User: Which surface does this minibinder cover? Its target is the DHFR domain of bifunctional dihydrofolate reductase-thymidylate synthase from Plasmodium chabaudi.

Target: DIYAICACCKVLNSNEKAGCFSNKTFKGLGNEGGLPWKCNSVDMKHFSSVTSYVNETNYMRLKWKRDRYMEKNNVKLNTDGIPSVDKLQNIVVMGKASWESIPSKFKPLQNRINIILSRTLKKEDLAKEYNNVIIINSVDDLFPILKCIKYYKCFIIGGASVYKEFLDRNLIKKIYFTRINNAYTCDVLFPDINEDLFKITSISDVYSSNNTTLDFVIYSK

Starting binder: SLSAAERAAKFARNVRELLAEMEESEADDILDFLIPKSRKELKAAGGDELSRQYLKLQISLLSEVKASGKTSQKAVADAAEKAIDFFEKNQ

A model of the two together, with the target as the first chain:
């Protein structure tokens, strides 16, 4: 199963009516290569918690299902170029622009297997300190990796084109969606969520940070 | 390092997540795999008492689910309280 996690704000627009608070109003993902809002420590902590959480017992269930699928379908493993991973961790998948937007002191995202999806980036283009980061050139290249390495869950963490491709292919089981309850200038939007497929199944309490409120929503199929 | 309360909350969350994600059609097969595997790990843990107590609580809850087809929120809460007591004594 593959998951998405994102944070979106309301979009500041000269044509928007004041006070519109439908779920579809939270679409602002980026502006000028960064977040539309100032750093929000509550959302950053939530992102780290969700993408770092592992459940060893539930992993045994997931491994049981994965092993039975591979056995039933006679899947043969090819581990060439795939690093050995002994510690149970989640996978985070991101586009090149999202990778470049991470401050260098937080690269790679700690305690998670980092995968960059880029049609053009090659391993030799990465600095040597990032030699454990995996590069794939297409979404289809992800699936052999998921069969070959030990992992708990796989999270798509952006940007917009990566979210759109996984959503359009119906590959996302749940969306961990942070609603930043303020309006900002945005030039990157989160793709439309098909609400015939995805329903909100969880809404958190409201939190405050940096003079804005936010909550955490889960969309599930 | 996590406090005893934080460890117990993680145990309860882990059990709740497993039960929420375990599909009814697969539950018997999954539990027939998980329970013996957990017992084998309990034997292999040897003298590591923290791992042994975690596995004993896990086996007890999984066995209850297999026997009844579900477990109550009270049973999960009671197991979490036992885990708090255990982890506080064995920090």
């Amino acid at each position: 199963d593959i998951y998405a996690i994102c944070a979106c704000c309301k979009v500041l627009n000269s044509n928007e009516k004041a006070g519109c608070f439908s779920n579809k109003t939270f679409k602002g993902l980026g502006n000028e290569g960064g977040l539309p809002w100032k750093c929000n420590s509550v959302d950053m902590k939530h992102f780290s918690s969700v993408t770092s959480y592992v459940n060893e017992t539930n992993y045994m269930r997931l491994k049981w299902k994965r092993d039975r699928y591979m056995e039933k379908n006679n899947v043969k493993l090819n581990t060439d170029g795939i690093p050995s991973v002994d510690k149970l961790q989640n996978i985070v998948v991101m586009g090149k622009a999202s990778w470049e937007s991470i401050p260098s002191k937080f690269k790679p995202l700690q305690n998670r297997i980092n995968i960059i999806l880029s049609r053009t980036l090659k391993k030799e283009d990465l600095a040597k300190e990032y030699n454990n980061v995996i590069i794939i050139n297409s979404v289809d290249d992800l699936f052999p990796i998921l069969k070959c390495i030990k992992y708990y869950k796989c999270f798509i963490i952006g940007g917009a084109s990566v979210y759109k491709e996984f959503l359009d292919r119906n590959l996302i089981k749940k969306i961990y969606f942070t609603r930043i309850n303020n309006a900002y200038t945005c030039d990157v939007l989160f793709p439309d969520i098909n609400e015939d497929l995805f329903k909100i199944t969880s809404i958190s309490d409201v939190y405050s940070s940096n003079n804005t409120t936010l909550d955490f929503v889960i969309y599930s199929k | 390092s996590l406090s005893a309360a934080e460890r117990a909350a993680k145990f309860a969350r882990n059990v709740r997540e497993l039960l929420a994600e375990m599909e009814e059609s697969e539950a018997d097969d999954i539990l027939d795999f998980l329970i013996p595997k957990s017992r084998k790990e309990l034997k292999a843990a040897g003298g590591d008492e923290l791992s042994r107590q975690y596995l004993k609580l896990q086996i007890s809850l999984l066995s209850e689910v297999k026997a009844s087809g579900k477990t109550s929120q009270k049973a999960v809460a009671d197991a979490a309280e036992k885990a708090i007591d255990f982890f506080e004594k064995n920090q």

Advisor: It covers a target helix running from E56 to R68, the preceding loop with Y53 and N55, and K153 on a nearby strand. The binder's first helix makes largely polar contacts around the loop, while its second lays hydrophobic side chains against target M60, R61 and W64. All structures and outcomes here are computed, not measured.

User: What does E21D do?

Advisor: Binder E21, in the first helix, hydrogen-bonds to target N58 and forms salt bridges with R61 and K153. The substitution is expected to reduce affinity greatly. Aspartate keeps the N58 and K153 interactions but trades the R61 salt bridge for a backbone hydrogen bond. Its shorter reach may matter, although contacts elsewhere change too.

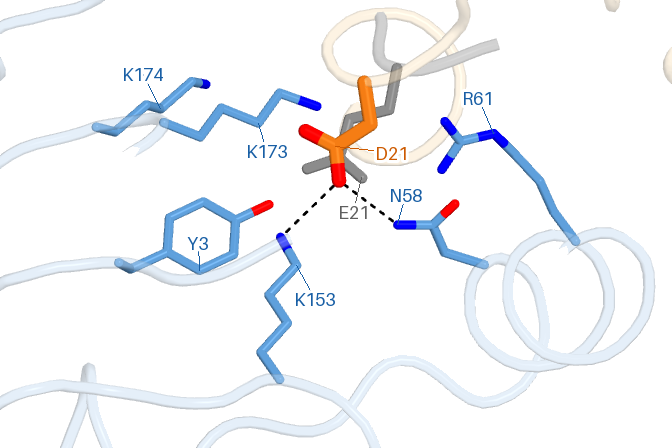
E21D is shown near target N58, R61 and K153, with the old side chain gray, the new one orange and target residues blue. Only one of the repeated predictions is pictured each time, with dashes for its possible hydrogen bonds; the description keeps to bonds found in a majority of the models.

User: How about R13N+N14F+Y54H?

Advisor: In the first helix, binder R13 rests on target Y53, and binder N14 hydrogen-bonds to Y53 and N55. Binder Y54, in the third helix, has no lasting target contact. This design scores far below the start. The model cannot place it reliably, so its new contacts are unknown. Losing polar bonds to the loop could contribute, but no substitution is isolated.

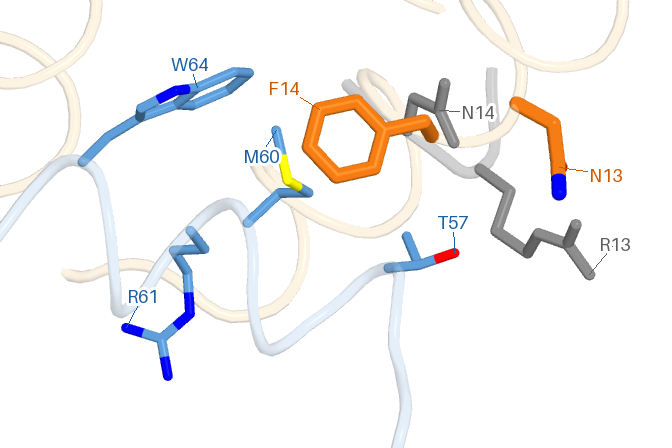
N14F+R13N appears with target T57, M60, R61 and W64, the old binder overlaid on the new pose.

User: And M22Y?

Advisor: Binder M22, in the loop after the first helix, lies against target R61. The predicted effect is strongly negative. No dependable binding arrangement emerges; perhaps a rigid ring fits poorly where flexible methionine sits.

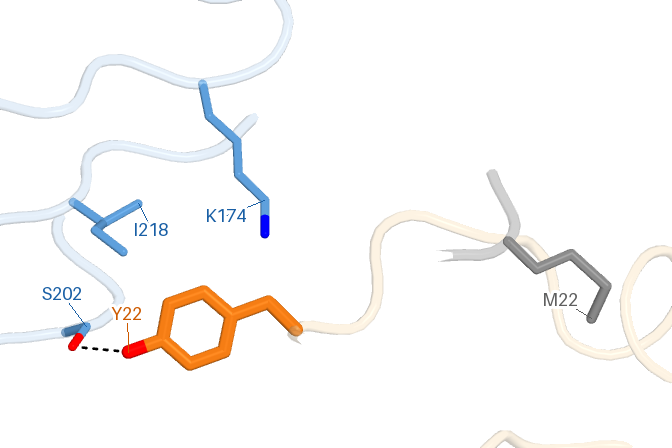
M22Y appears with target K174, S202 and I218, the old binder overlaid on the new pose.

User: What happens with R13K+L18N+F33H?

Advisor: Binder R13 touches target Y53, L18 in the first helix touches target N58 and R61, and F33 in the second covers target M60 and W64. The variant is much less likely to bind, by the model. Its placement is uncertain, though making two hydrophobic contact residues more polar is a plausible cost.

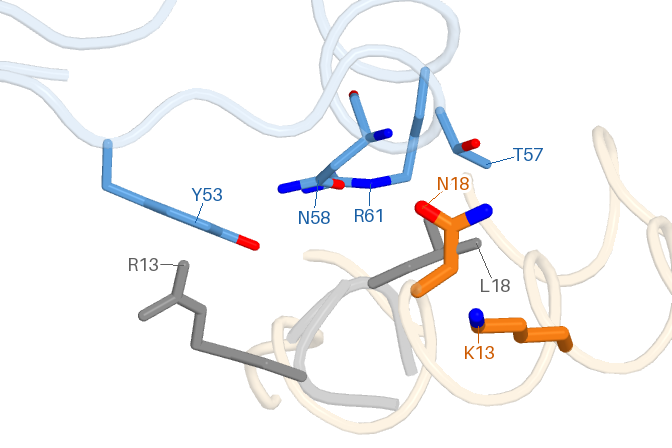
L18N+R13K is shown with target Y53, T57, N58 and R61.

User: What about N14K+E17Q+I30V?

Advisor: Binder N14 and E17 both bond to target Y53 and N55, with E17 also reaching Y152 and K153. Binder I30, in the second helix, sits against target R61 and W64. The combination scores far below the start, with no trustworthy pose. A more positive first helix might suit this basic surface poorly.

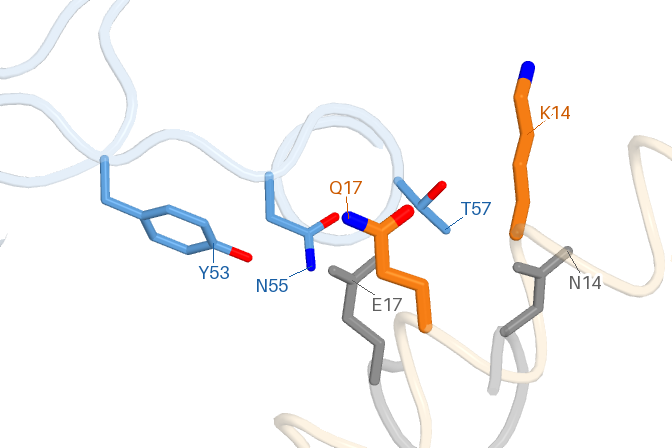
E17Q+N14K appears with target Y53, N55 and T57, the old binder overlaid on the new pose.

User: And E21D+I30M+Q58D?

Advisor: Binder E21 pairs with target R61 and K153, and binder I30 touches R61 and W64. From the third helix, binder Q58 hydrogen-bonds to target T57. The predicted effect is again strongly negative, and the geometry is unresolved. E21D is costly alone, so this says little about its companions.

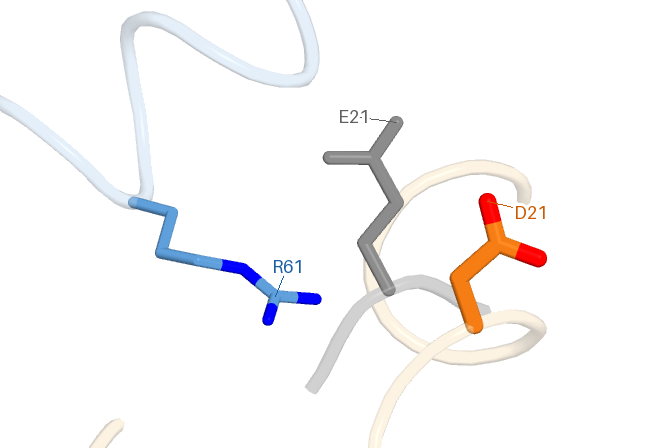
E21D appears with target R61, the old binder overlaid on the new pose.

User: What does N14E+L18I do?

Advisor: Binder N14 bonds to target Y53 and N55, while binder L18 leans on N58 and R61. This pair is expected to enhance affinity and becomes the running best.

The binder shifts. Its E14 keeps the backbone hydrogen bond with target N55 and adds bonds to the side chain and backbone of T57. Binder I18, F11 and F33 now touch T57 too, while binder E17 lets go of target Y152 and K153. Threonine offers both a hydroxyl and a methyl group, so surrounding it with polar and nonpolar partners may explain the gain. Neither substitution can take sole credit.

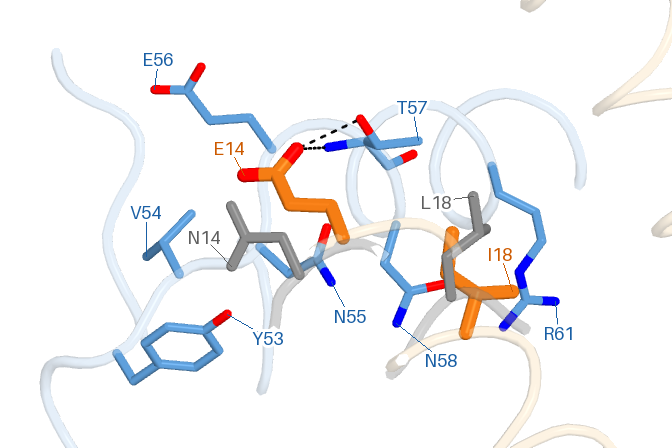
N14E+L18I is shown with target Y53, N55, T57, N58 and R61.

User: From there, what about E14F+E17Y+E21Q?

Advisor: These binder glutamates engage target N55 and T57, Y53 and N55, and K153, respectively. The step scores far below the running best, and the model settles on no clear pose. Removing three negative charges and crowding a polar patch with rings are both possible causes.

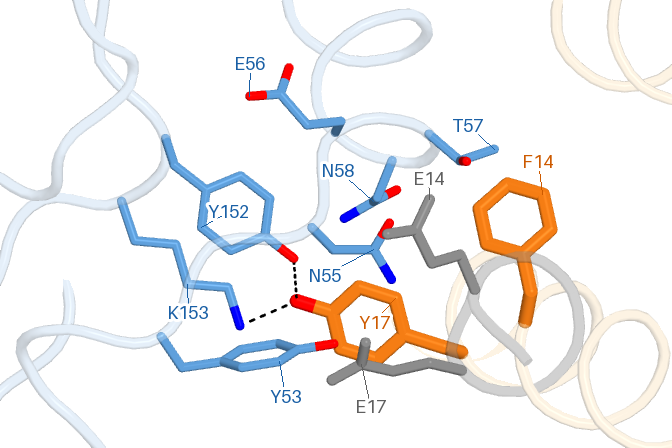
E14F+E17Y is shown with target Y53, N55, T57, Y152 and K153.

User: And E14Q alone?

Advisor: Binder E14 hydrogen-bonds to target N55 and T57. The substitution is expected to reduce affinity. In a shifted pose, glutamine merely rests against T57, and binder K10 loses its salt bridge with target E56. Since the two side chains are similar in size, glutamate's charge or its pair of accepting oxygens probably matters.

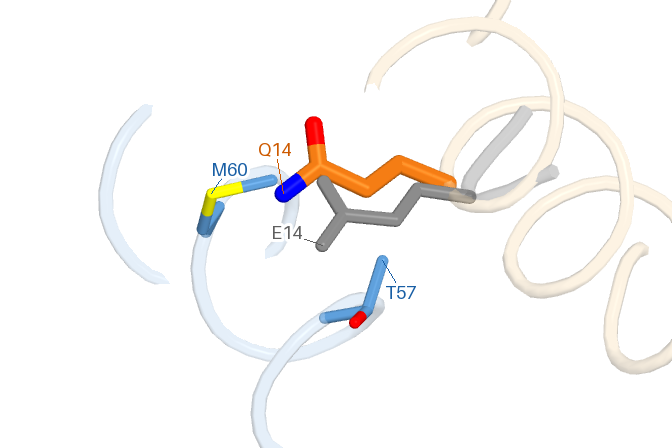
E14Q appears with target T57 and M60, the old binder overlaid on the new pose.

User: What does D28P do?

Advisor: Binder D28 sits early in the second helix and makes no consistent target contact. The predicted effect is positive, and the substitution joins the running best. Proline has no steady contact either, so contacts do not explain this. It might stiffen the beginning of the helix.

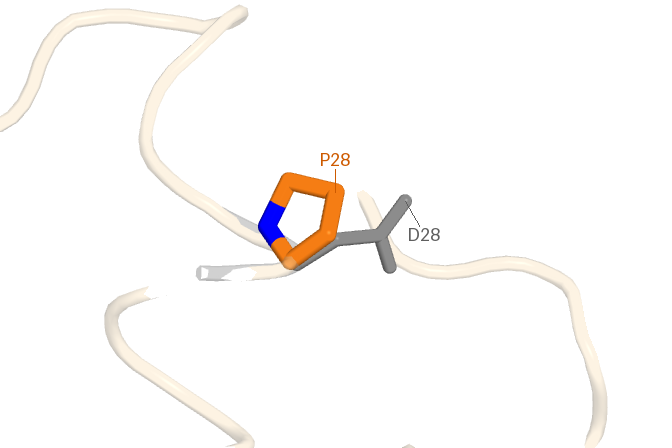
D28P is shown with no target residue close enough to draw.

User: How about E14N+I18L+I30V?

Advisor: This restores two starting residues and trims a third. Binder E14 bonds to target N55 and T57, binder I18 touches T57 and N58, and binder I30 touches R61. The design scores about level with the running best, which stays. The pose shifts, N14 and L18 resume their original contacts, and V30 touches target R61 and W64. Binder E17 regains target Y152 and K153, so an alternative network may compensate in this background.

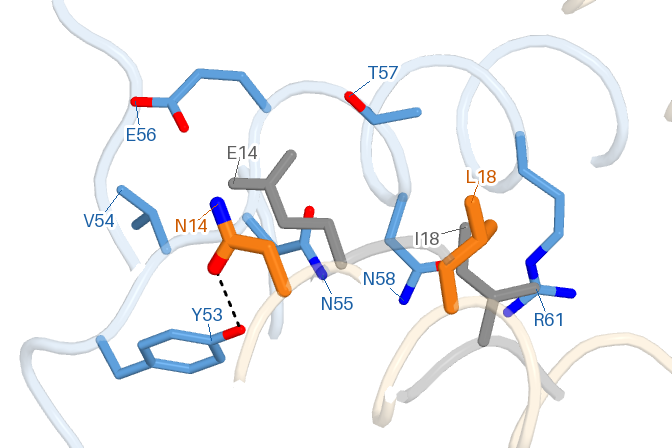
E14N+I18L is shown with target Y53, N55, T57, N58 and R61.

User: And E21L?

Advisor: In the running best, binder E21 forms a salt bridge with target K153. With leucine, the design is far less likely to bind, by the model, and cannot be positioned with confidence. A hydrophobic group may suit these charged surroundings badly. Yet aspartate also fares poorly, so charge alone seems insufficient.

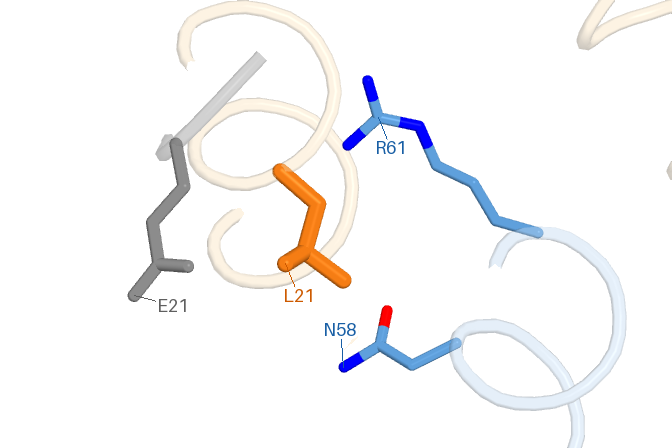
E21L appears with target N58 and R61, the old binder overlaid on the new pose.

User: What about F33M?

Advisor: Binder F33 spans target T57, M60, R61 and W64. Predicted affinity is essentially unchanged, and phenylalanine stays. Methionine touches only M60, but binder E17 recovers its bonds to target Y152 and K153, which may offset the lost packing.

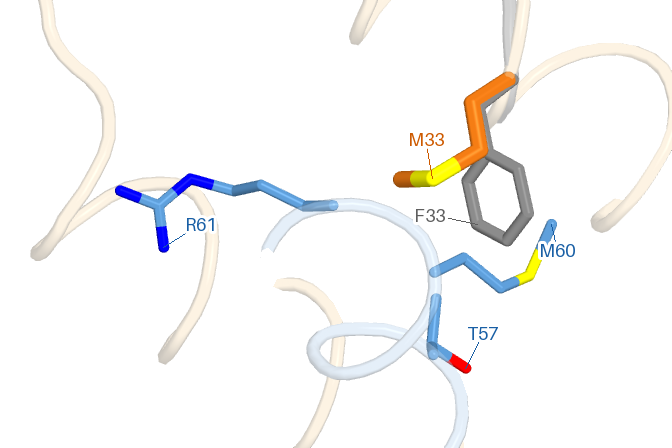
F33M appears with target T57, M60 and R61, the old binder overlaid on the new pose.

User: What happens with F11Y+K37Y+G47D?

Advisor: Binder F11, in the first helix, rests on target T57, and binder K37, in the second, only grazes T57 and M60. Binder G47 lies in a loop without regular target contact. The step scores slightly above the running best and is carried forward. Y11 keeps the T57 contact and Y37 settles against T57 and M60, although binder E21 loses its bridge to target K153. The added ring packing may help, but the individual contributions are unknown.

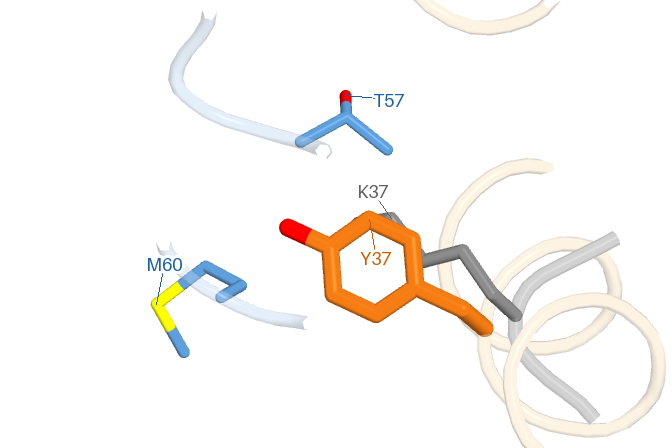
K37Y is shown with target T57 and M60.

User: And E17S+I18L?

Advisor: Binder E17 hydrogen-bonds to target Y53 and N55, and binder I18 touches T57 and N58. The predicted effect is about neutral, so neither substitution is kept. Serine still bonds to Y53 and leucine still touches N58. Binder E21 regains target K153, perhaps balancing the lost contacts and a close approach of like charges between binder E14 and target E56.

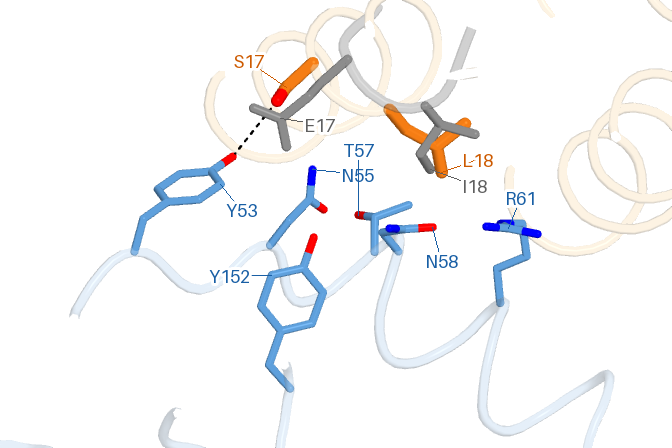
I18L+E17S is shown with target Y53, N55, T57 and N58.

User: Which design comes out best overall?

Advisor: The one carrying F11Y+N14E+L18I+D28P+K37Y+G47D. It scores far above the start, and its interface is predicted with confidence.

Final binder: SLSAAERAAKYAREVREILAEMEESEAPDILDFLIPYSRKELKAAGDDELSRQYLKLQISLLSEVKASGKTSQKAVADAAEKAIDFFEKNQ

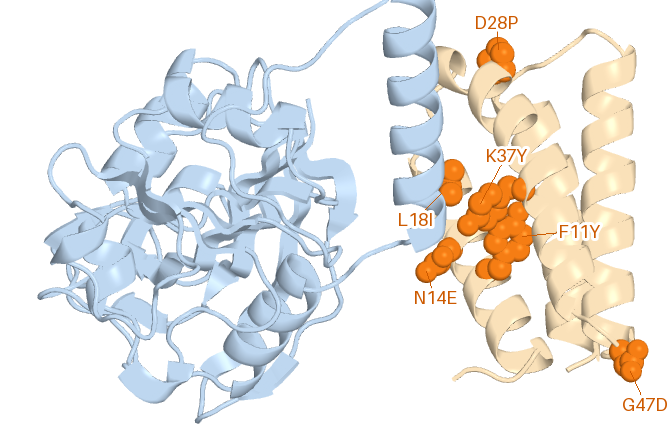
The whole final complex has the target in pale blue and the binder in pale orange, with side chains that differ from the start as orange spheres.

User: What does this target want from a binder?

Advisor: The predictions favor surrounding target T57 with a hydrogen-bonding glutamate at binder position 14 and packing side chains at 11, 18, 33 and 37. Binder F33 and Y37 also cover target M60, and binder I30 rests on R61. A polar residue at binder position 17 holds target Y53. Complementary charges complete the interface, with binder K10, E26 and D29 pairing with target E56, R61 and R68, respectively.

The model also prefers proline at binder position 28 and glutamate at 21, although the final contacts explain neither. It tolerates F33M, E17S+I18L and E14N+I18L+I30V. It disfavors shortening binder E21 or making it hydrophobic, replacing E14 with glutamine, and putting tyrosine at 22. Combinations that put rings on the first helix's polar contact positions, or polar residues at both 18 and 33, are also expected to reduce affinity sharply.